Designing a minibinder against a GLPGLI family protein

The surface covered by the binder was a stretch of beta strands and neighbouring loops, where aromatic and aliphatic side chains lay among charged ones. It belonged to a GLPGLI family protein from unclassified Bacteroidota, and the sequence may be just one domain of that protein. All structures and binding effects described here were computed, and none was measured.

Target sequence: MKKINLGIFILFMFSIQTIAQVNDVYVDNIYFQKGINLNPVKTVDYSDIKGSPYLTDDFVMSKVYFRKDSVFKIALRYNIYDQSMEYKENNVIHAISNPEIMVKIEMENSGFIYYRNNENIKYNSYYELLASGKSYLLAKKDIGYREAEPPKPIVESQPAKFFKRDDTYYVVIGGALPVLIKKKKMLVEIFEDKKVEIEKFIKKEKISYKKRKDLIRLVEYYNGL

Starting binder, a helical design of 63 residues: MTREELKEEVVKRILEIPDLGMTPEEAKEIVDKLFDPFTDEDVKSSLPLILVLAVAQAREQRR

In silico complex, binder last:
Amino acid sequence: MKKINLGIFILFMFSIQTIAQVNDVYVDNIYFQKGINLNPVKTVDYSDIKGSPYLTDDFVMSKVYFRKDSVFKIALRYNIYDQSMEYKENNVIHAISNPEIMVKIEMENSGFIYYRNNENIKYNSYYELLASGKSYLLAKKDIGYREAEPPKPIVESQPAKFFKRDDTYYVVIGGALPVLIKKKKMLVEIFEDKKVEIEKFIKKEKISYKKRKDLIRLVEYYNGL
Amino acid sequence: MTREELKEEVVKRILEIPDLGMTPEEAKEIVDKLFDPFTDEDVKSSLPLILVLAVAQAREQRR
């Protein structure tokens, strides 16, 4: 080892100490012993990107529900772009790594439930709960990302941007995974046990499968049958 | 570490919060209630969140 690398070696030693200090802050005296799963630290910087990946830019005092009717309060921020729920501890932002232990999250006027689909990971998401009962109506929020555009001869450069996409809507019956509503006839297929009543209601009330309020009315009608 | 040992460590963490004024009995009650819905596997997978919830609950009760 040449002596001219002393500065690089010192930088490594400082980095090692900093990492150890951070670990001690997050997982006091118990982290080292047990292979306990740690929630990931969020270090991504979005400051050069126009728009927002978040439902709300601030952390919002929320209620988190667990089994046995347990409820606890914690300030959360929903990152819609990467489908993570964030919390802050000692000025460090973490994402919840095992969201399935939470039965429901209430965040201001909206409730959210996490569903995992191991066969199609694009559906691993938090879903907004719009109606509940023997069936649930869910909305999946979506935020897209557009890369920055370099300047062209007559067109100014444009920064990278987050942009909102339309919600997509899903029904859950029993313990099944959410079913995406892709077309109007699926409303009858999903609620086949009440086909006649559902067909009449859709016709009478002029239900559109693309409208949030119409889907809420339909699912609440079905849950009352 | 056993589930009871983890609960005792969380109680100690709450009692170390400065100016909170919480008794050991109050801290134990919070921790007992917090751990009740969780299996041992839940605790293993989510201890950092559980710790943050415990501290948040303790502070909420002192407002």

The binder used mainly its second and third helices and the loop between them. Mutations always refer to the binder, and each variant was compared with its parent, the best design up to that point.

1. D42E lengthened an acidic side chain in the third helix that formed a salt bridge with target R67 and lay against target I101. The variant ranked better and became the parent. Glutamate kept both interactions, while the pose shifted and binder F38 reached target I101. That added packing may have helped, but the contacts at position 42 itself did not explain the gain.

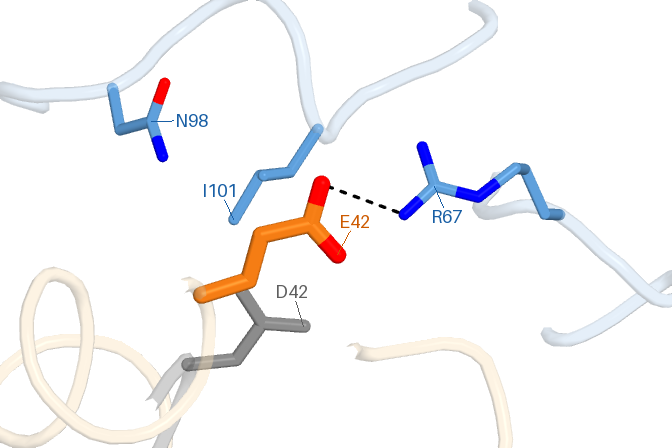
D42E beside target R67, N98 and I101, with the old side chain in gray, the new one in orange and target residues in blue, as in all the close-ups. Throughout, dashed lines are the polar contacts of just the one model drawn; the text counts only contacts that most of the models share.

2. L49F replaced a third-helix leucine that rested on target Y87 and I96. It was predicted to strengthen binding and was carried forward. In a shifted pose, the phenylalanine retained those partners and also met target I74 and M102. The ring probably filled this hydrophobic patch more completely than leucine had.

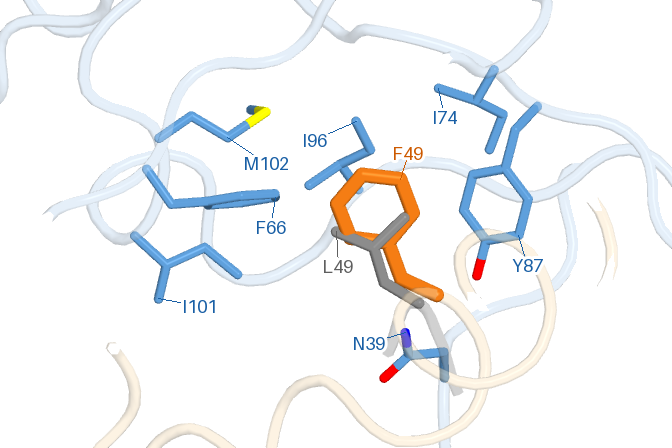
L49F among target I74, Y87, I96, I101 and M102.

3. P48Q changed the preceding residue, a proline in contact with target I36 and N39. The ranking hardly moved, and the parent stayed. Glutamine only grazed target Y87, E89 and H94, which suggested that the proline's contacts contributed little.

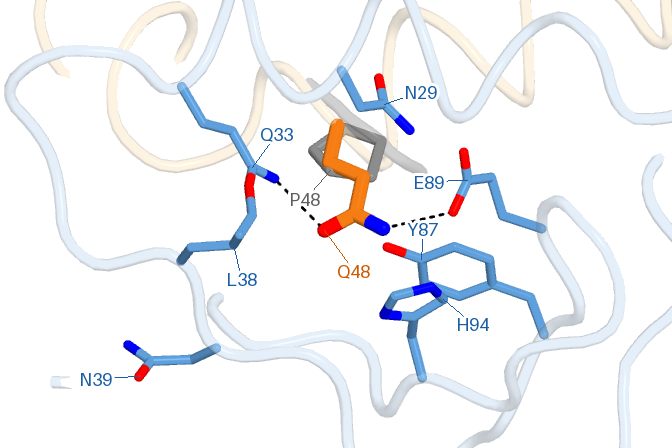
P48Q with target L38, N39, Y87, E89 and H94.

4. L53R put a charge in the third helix, where leucine lay against target F66 and I74. This variant ranked far worse. No reliable pose emerged, so its contacts could not be read. Burying a long, charged side chain against these nonpolar residues would be costly, and that was the likely cause.

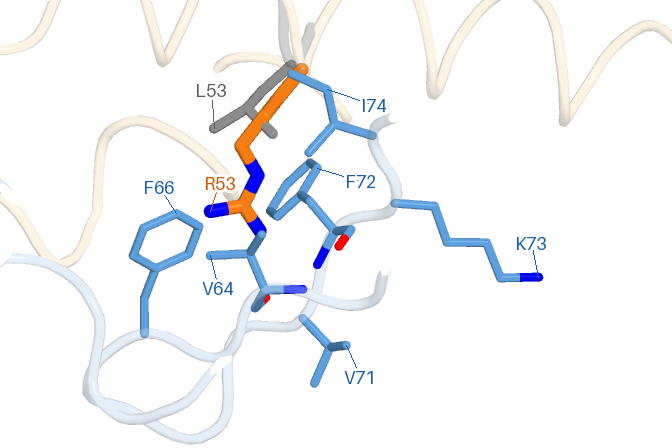
L53R laid onto the parent's pose, near target F66, F72 and I74.

5. D36I removed a second-helix aspartate that held target K68 through a salt bridge and a backbone hydrogen bond. The prediction was for weaker binding. Isoleucine merely leaned on K68, although binder P37 picked up target S70. A branched, hydrophobic side chain may have been a poor fit beside this charged loop residue, and the result did not show that the salt bridge itself was needed.

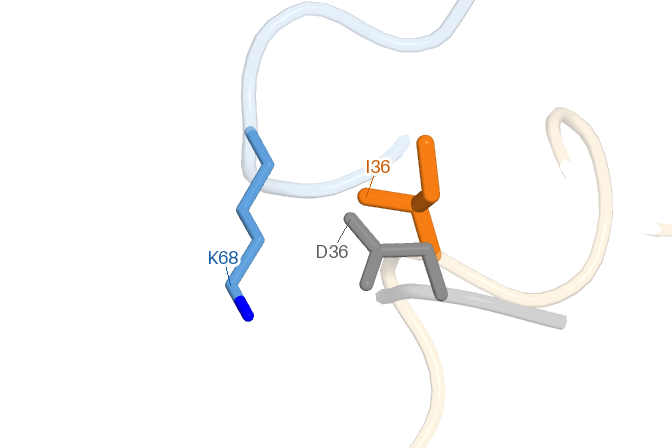
D36I next to target K68.

6. I30W enlarged a second-helix residue that only brushed target F72. It ranked far below the parent. Tryptophan found no lasting target contact, though elsewhere binder E9 met target K34 and binder L53 met target F72. The contacts did not account for the loss; perhaps the bulky ring disturbed the packing of the binder's own helices.

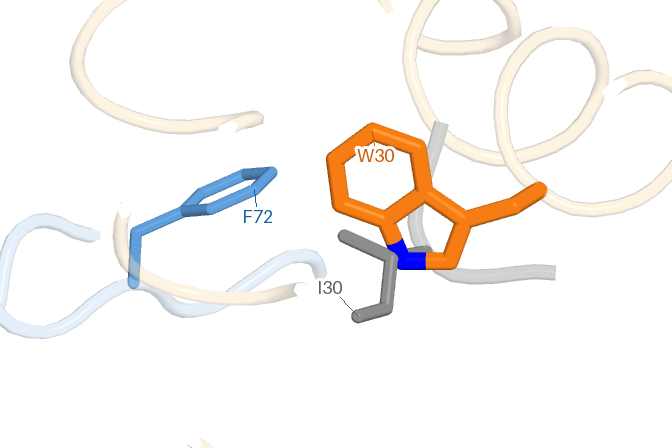
I30W with target F72.

7. L51K changed a third-helix leucine that had no consistent contact with the target. Binding was predicted to weaken sharply, and the complex could not be modelled with confidence. The leucine may have supported the binder's hydrophobic core, where a lysine would be hard to accommodate.

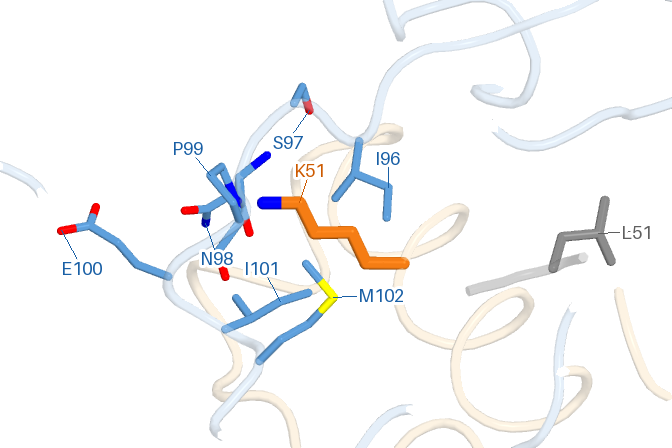
L51K laid onto the parent's pose, with the target segment from I96 to M102.

8. E42V replaced the glutamate that paired with target R67 and touched target I101. The variant ranked much worse. Valine still reached I101, but the salt bridge was gone and the pose moved. Nonpolar contact apparently could not substitute for the charge, and valine's low helix propensity may have added to the cost.

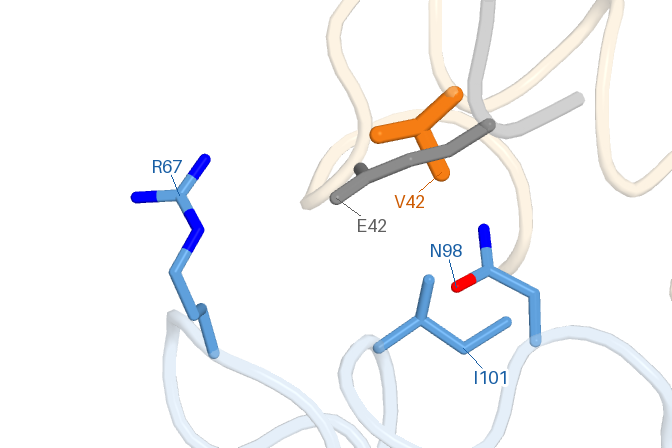
E42V beside target R67, N98 and I101.

9. F38Y added a hydroxyl to the loop phenylalanine that sat against target F66 and I101. This was predicted to weaken binding. Tyrosine kept that packing, added target R67, and hydrogen-bonded to the backbone of R67 and I101. However, the pose shifted: binder D36 lost its bonds to target K68, and binder P37 left target F66 for K68 while binder L34 moved onto F66. Accommodating the hydroxyl seemed to cost more than its hydrogen bonds returned.

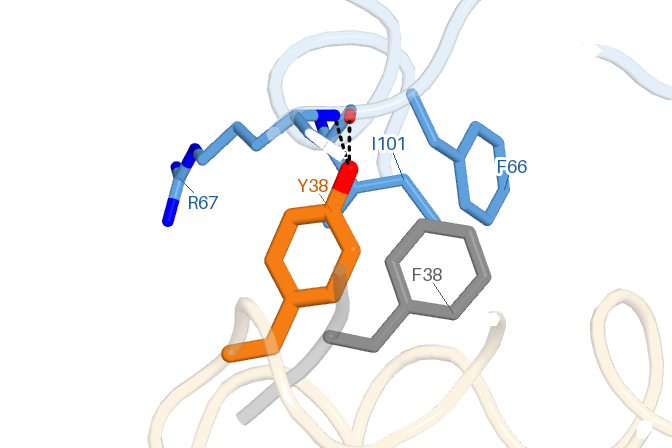
F38Y with target F66, R67 and I101.

10. R13F+I30Y introduced aromatic rings at a first-helix arginine with no stable target contact and at the isoleucine that skimmed target F72. The pair ranked worse. The pose changed, and F13 settled against target I30, Y31, K34 and I36, while Y30 still scarcely reached F72. Given the I30W result, a large ring at binder position 30 was a plausible cause, but the effects of the two mutations could not be separated.

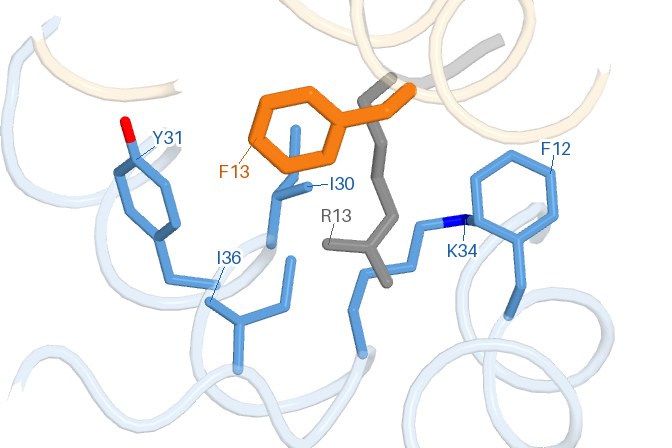
R13F with target F12, I30, Y31, K34 and I36, the old binder being laid onto the new pose.

11. R13V+L53M combined a change at the same arginine with one at the leucine on target F66 and I74. Predicted binding weakened. In a shifted pose, V13 touched target I10 and methionine kept the leucine's partners. Flexible methionine may have fitted less snugly, or the arginine may have been missed; the contacts did not settle which.

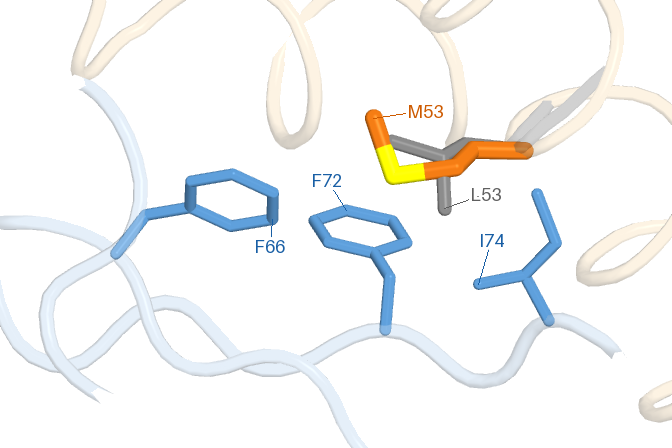
L53M with target F66, F72 and I74, the old binder being laid onto the new pose.

12. E42D restored the original aspartate at the position facing target R67 and I101. It ranked about level with the parent, which was retained. The salt bridge and packing survived, the pose shifted, and binder L51 met target F32. This tempered the first result: with F49 present, either acid served, so the charge seemed to matter more than side-chain length.

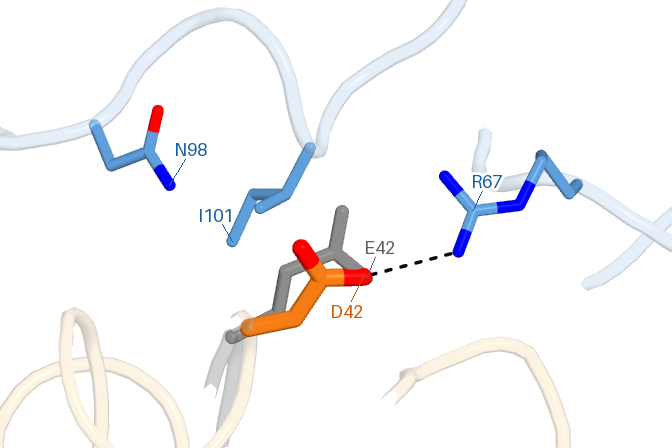
E42D near target R67, N98 and I101.

13. P37L+V52A altered a second-helix proline, which contacted target F66 and R67 and hydrogen-bonded to R67 through the backbone, and a third-helix valine lying on target Y87 and E89. The variant ranked better and took over as parent. L37 kept the hydrogen bond and spread across target F66, K68 and S70, while A52 retained the valine's partners. Binder R13 also gained a salt bridge with target E89, and binder A56 reached target I74. Leucine may have covered the strands better and alanine may have let the helix sit closer, but neither was tested alone.

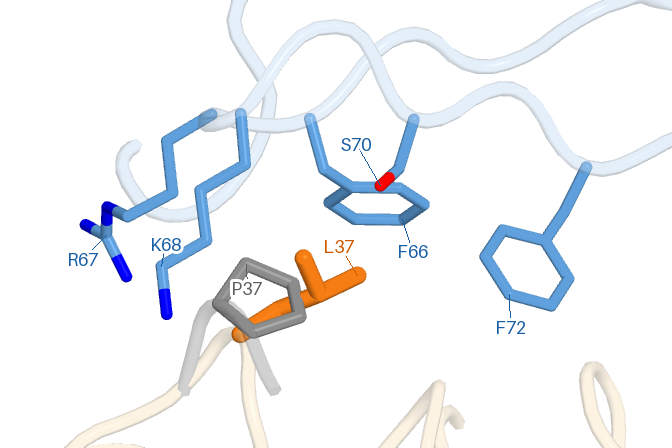
P37L among target F66, R67, K68, S70 and F72.

14. D36Q neutralized the aspartate bonded to target K68. Predicted binding was essentially unchanged, so the mutation was not kept. Glutamine preserved the backbone hydrogen bond without the salt bridge, and the pairing of binder R13 with target E89 also disappeared. Neither salt bridge therefore looked essential.

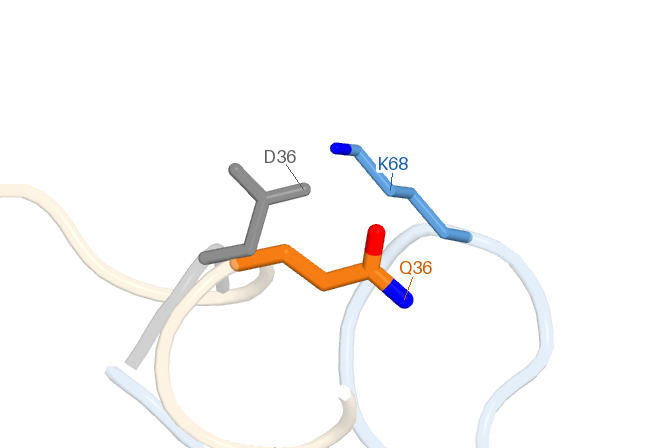
D36Q next to target K68.

15. D36E+L47K lengthened that same aspartate and replaced a third-helix leucine resting on target F32. The pair ranked about the same, leaving the parent in place. E36 made only glancing contact with target K68, and K47 had no persistent partner on the target. Unless the two effects offset each other, both original contacts were probably dispensable.

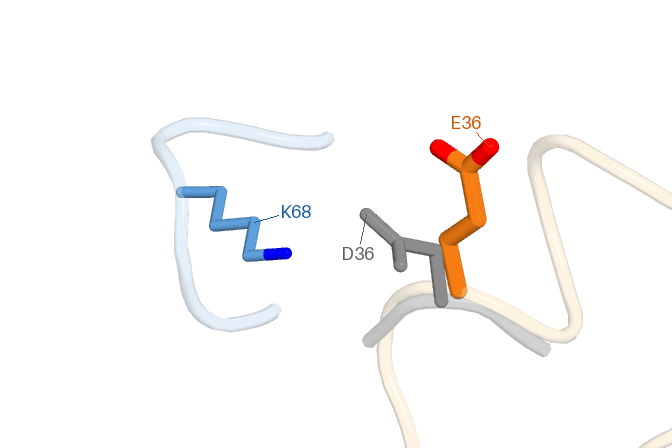
D36E with target K68.

The best design overall was variant 13, which carried P37L+D42E+L49F+V52A. It ranked far better than the starting binder, and its interface was predicted with confidence.

Final sequence: MTREELKEEVVKRILEIPDLGMTPEEAKEIVDKLFDLFTDEEVKSSLPFILALAVAQAREQRR

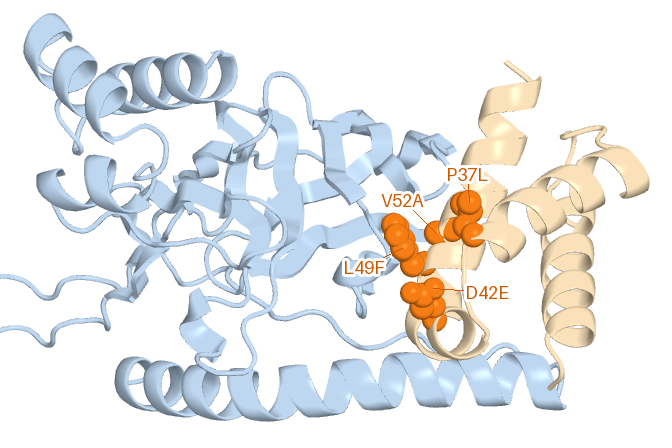
The whole final complex, with the target in pale blue, the binder in pale orange and the side chains that differ from the start as orange spheres.

The predictions favored a hydrophobic centre with polar edges. In the binder, that meant phenylalanine at 49 against target I74, Y87, I96, I101 and M102, leucine at 53 against target F66 and I74, and phenylalanine at 38 against target F66 and I101. Leucine at 37 and alanine at 52 were favored as a pair. Position 42 called for an acid facing target R67, whereas position 36, beside target K68, tolerated several polar side chains. Binder L34 on target F72, S45 on target S97 and N98, and E60 on target K73 also lined the interface, but were never varied.

The predictions argued against a positive charge at binder position 51 or 53, a branched hydrophobic residue at 36 or 42, tyrosine at 38, and a bulky aromatic at 30. They favored keeping the native residues at 30 and 51 even though these had little or no contact with the target in the parents tested.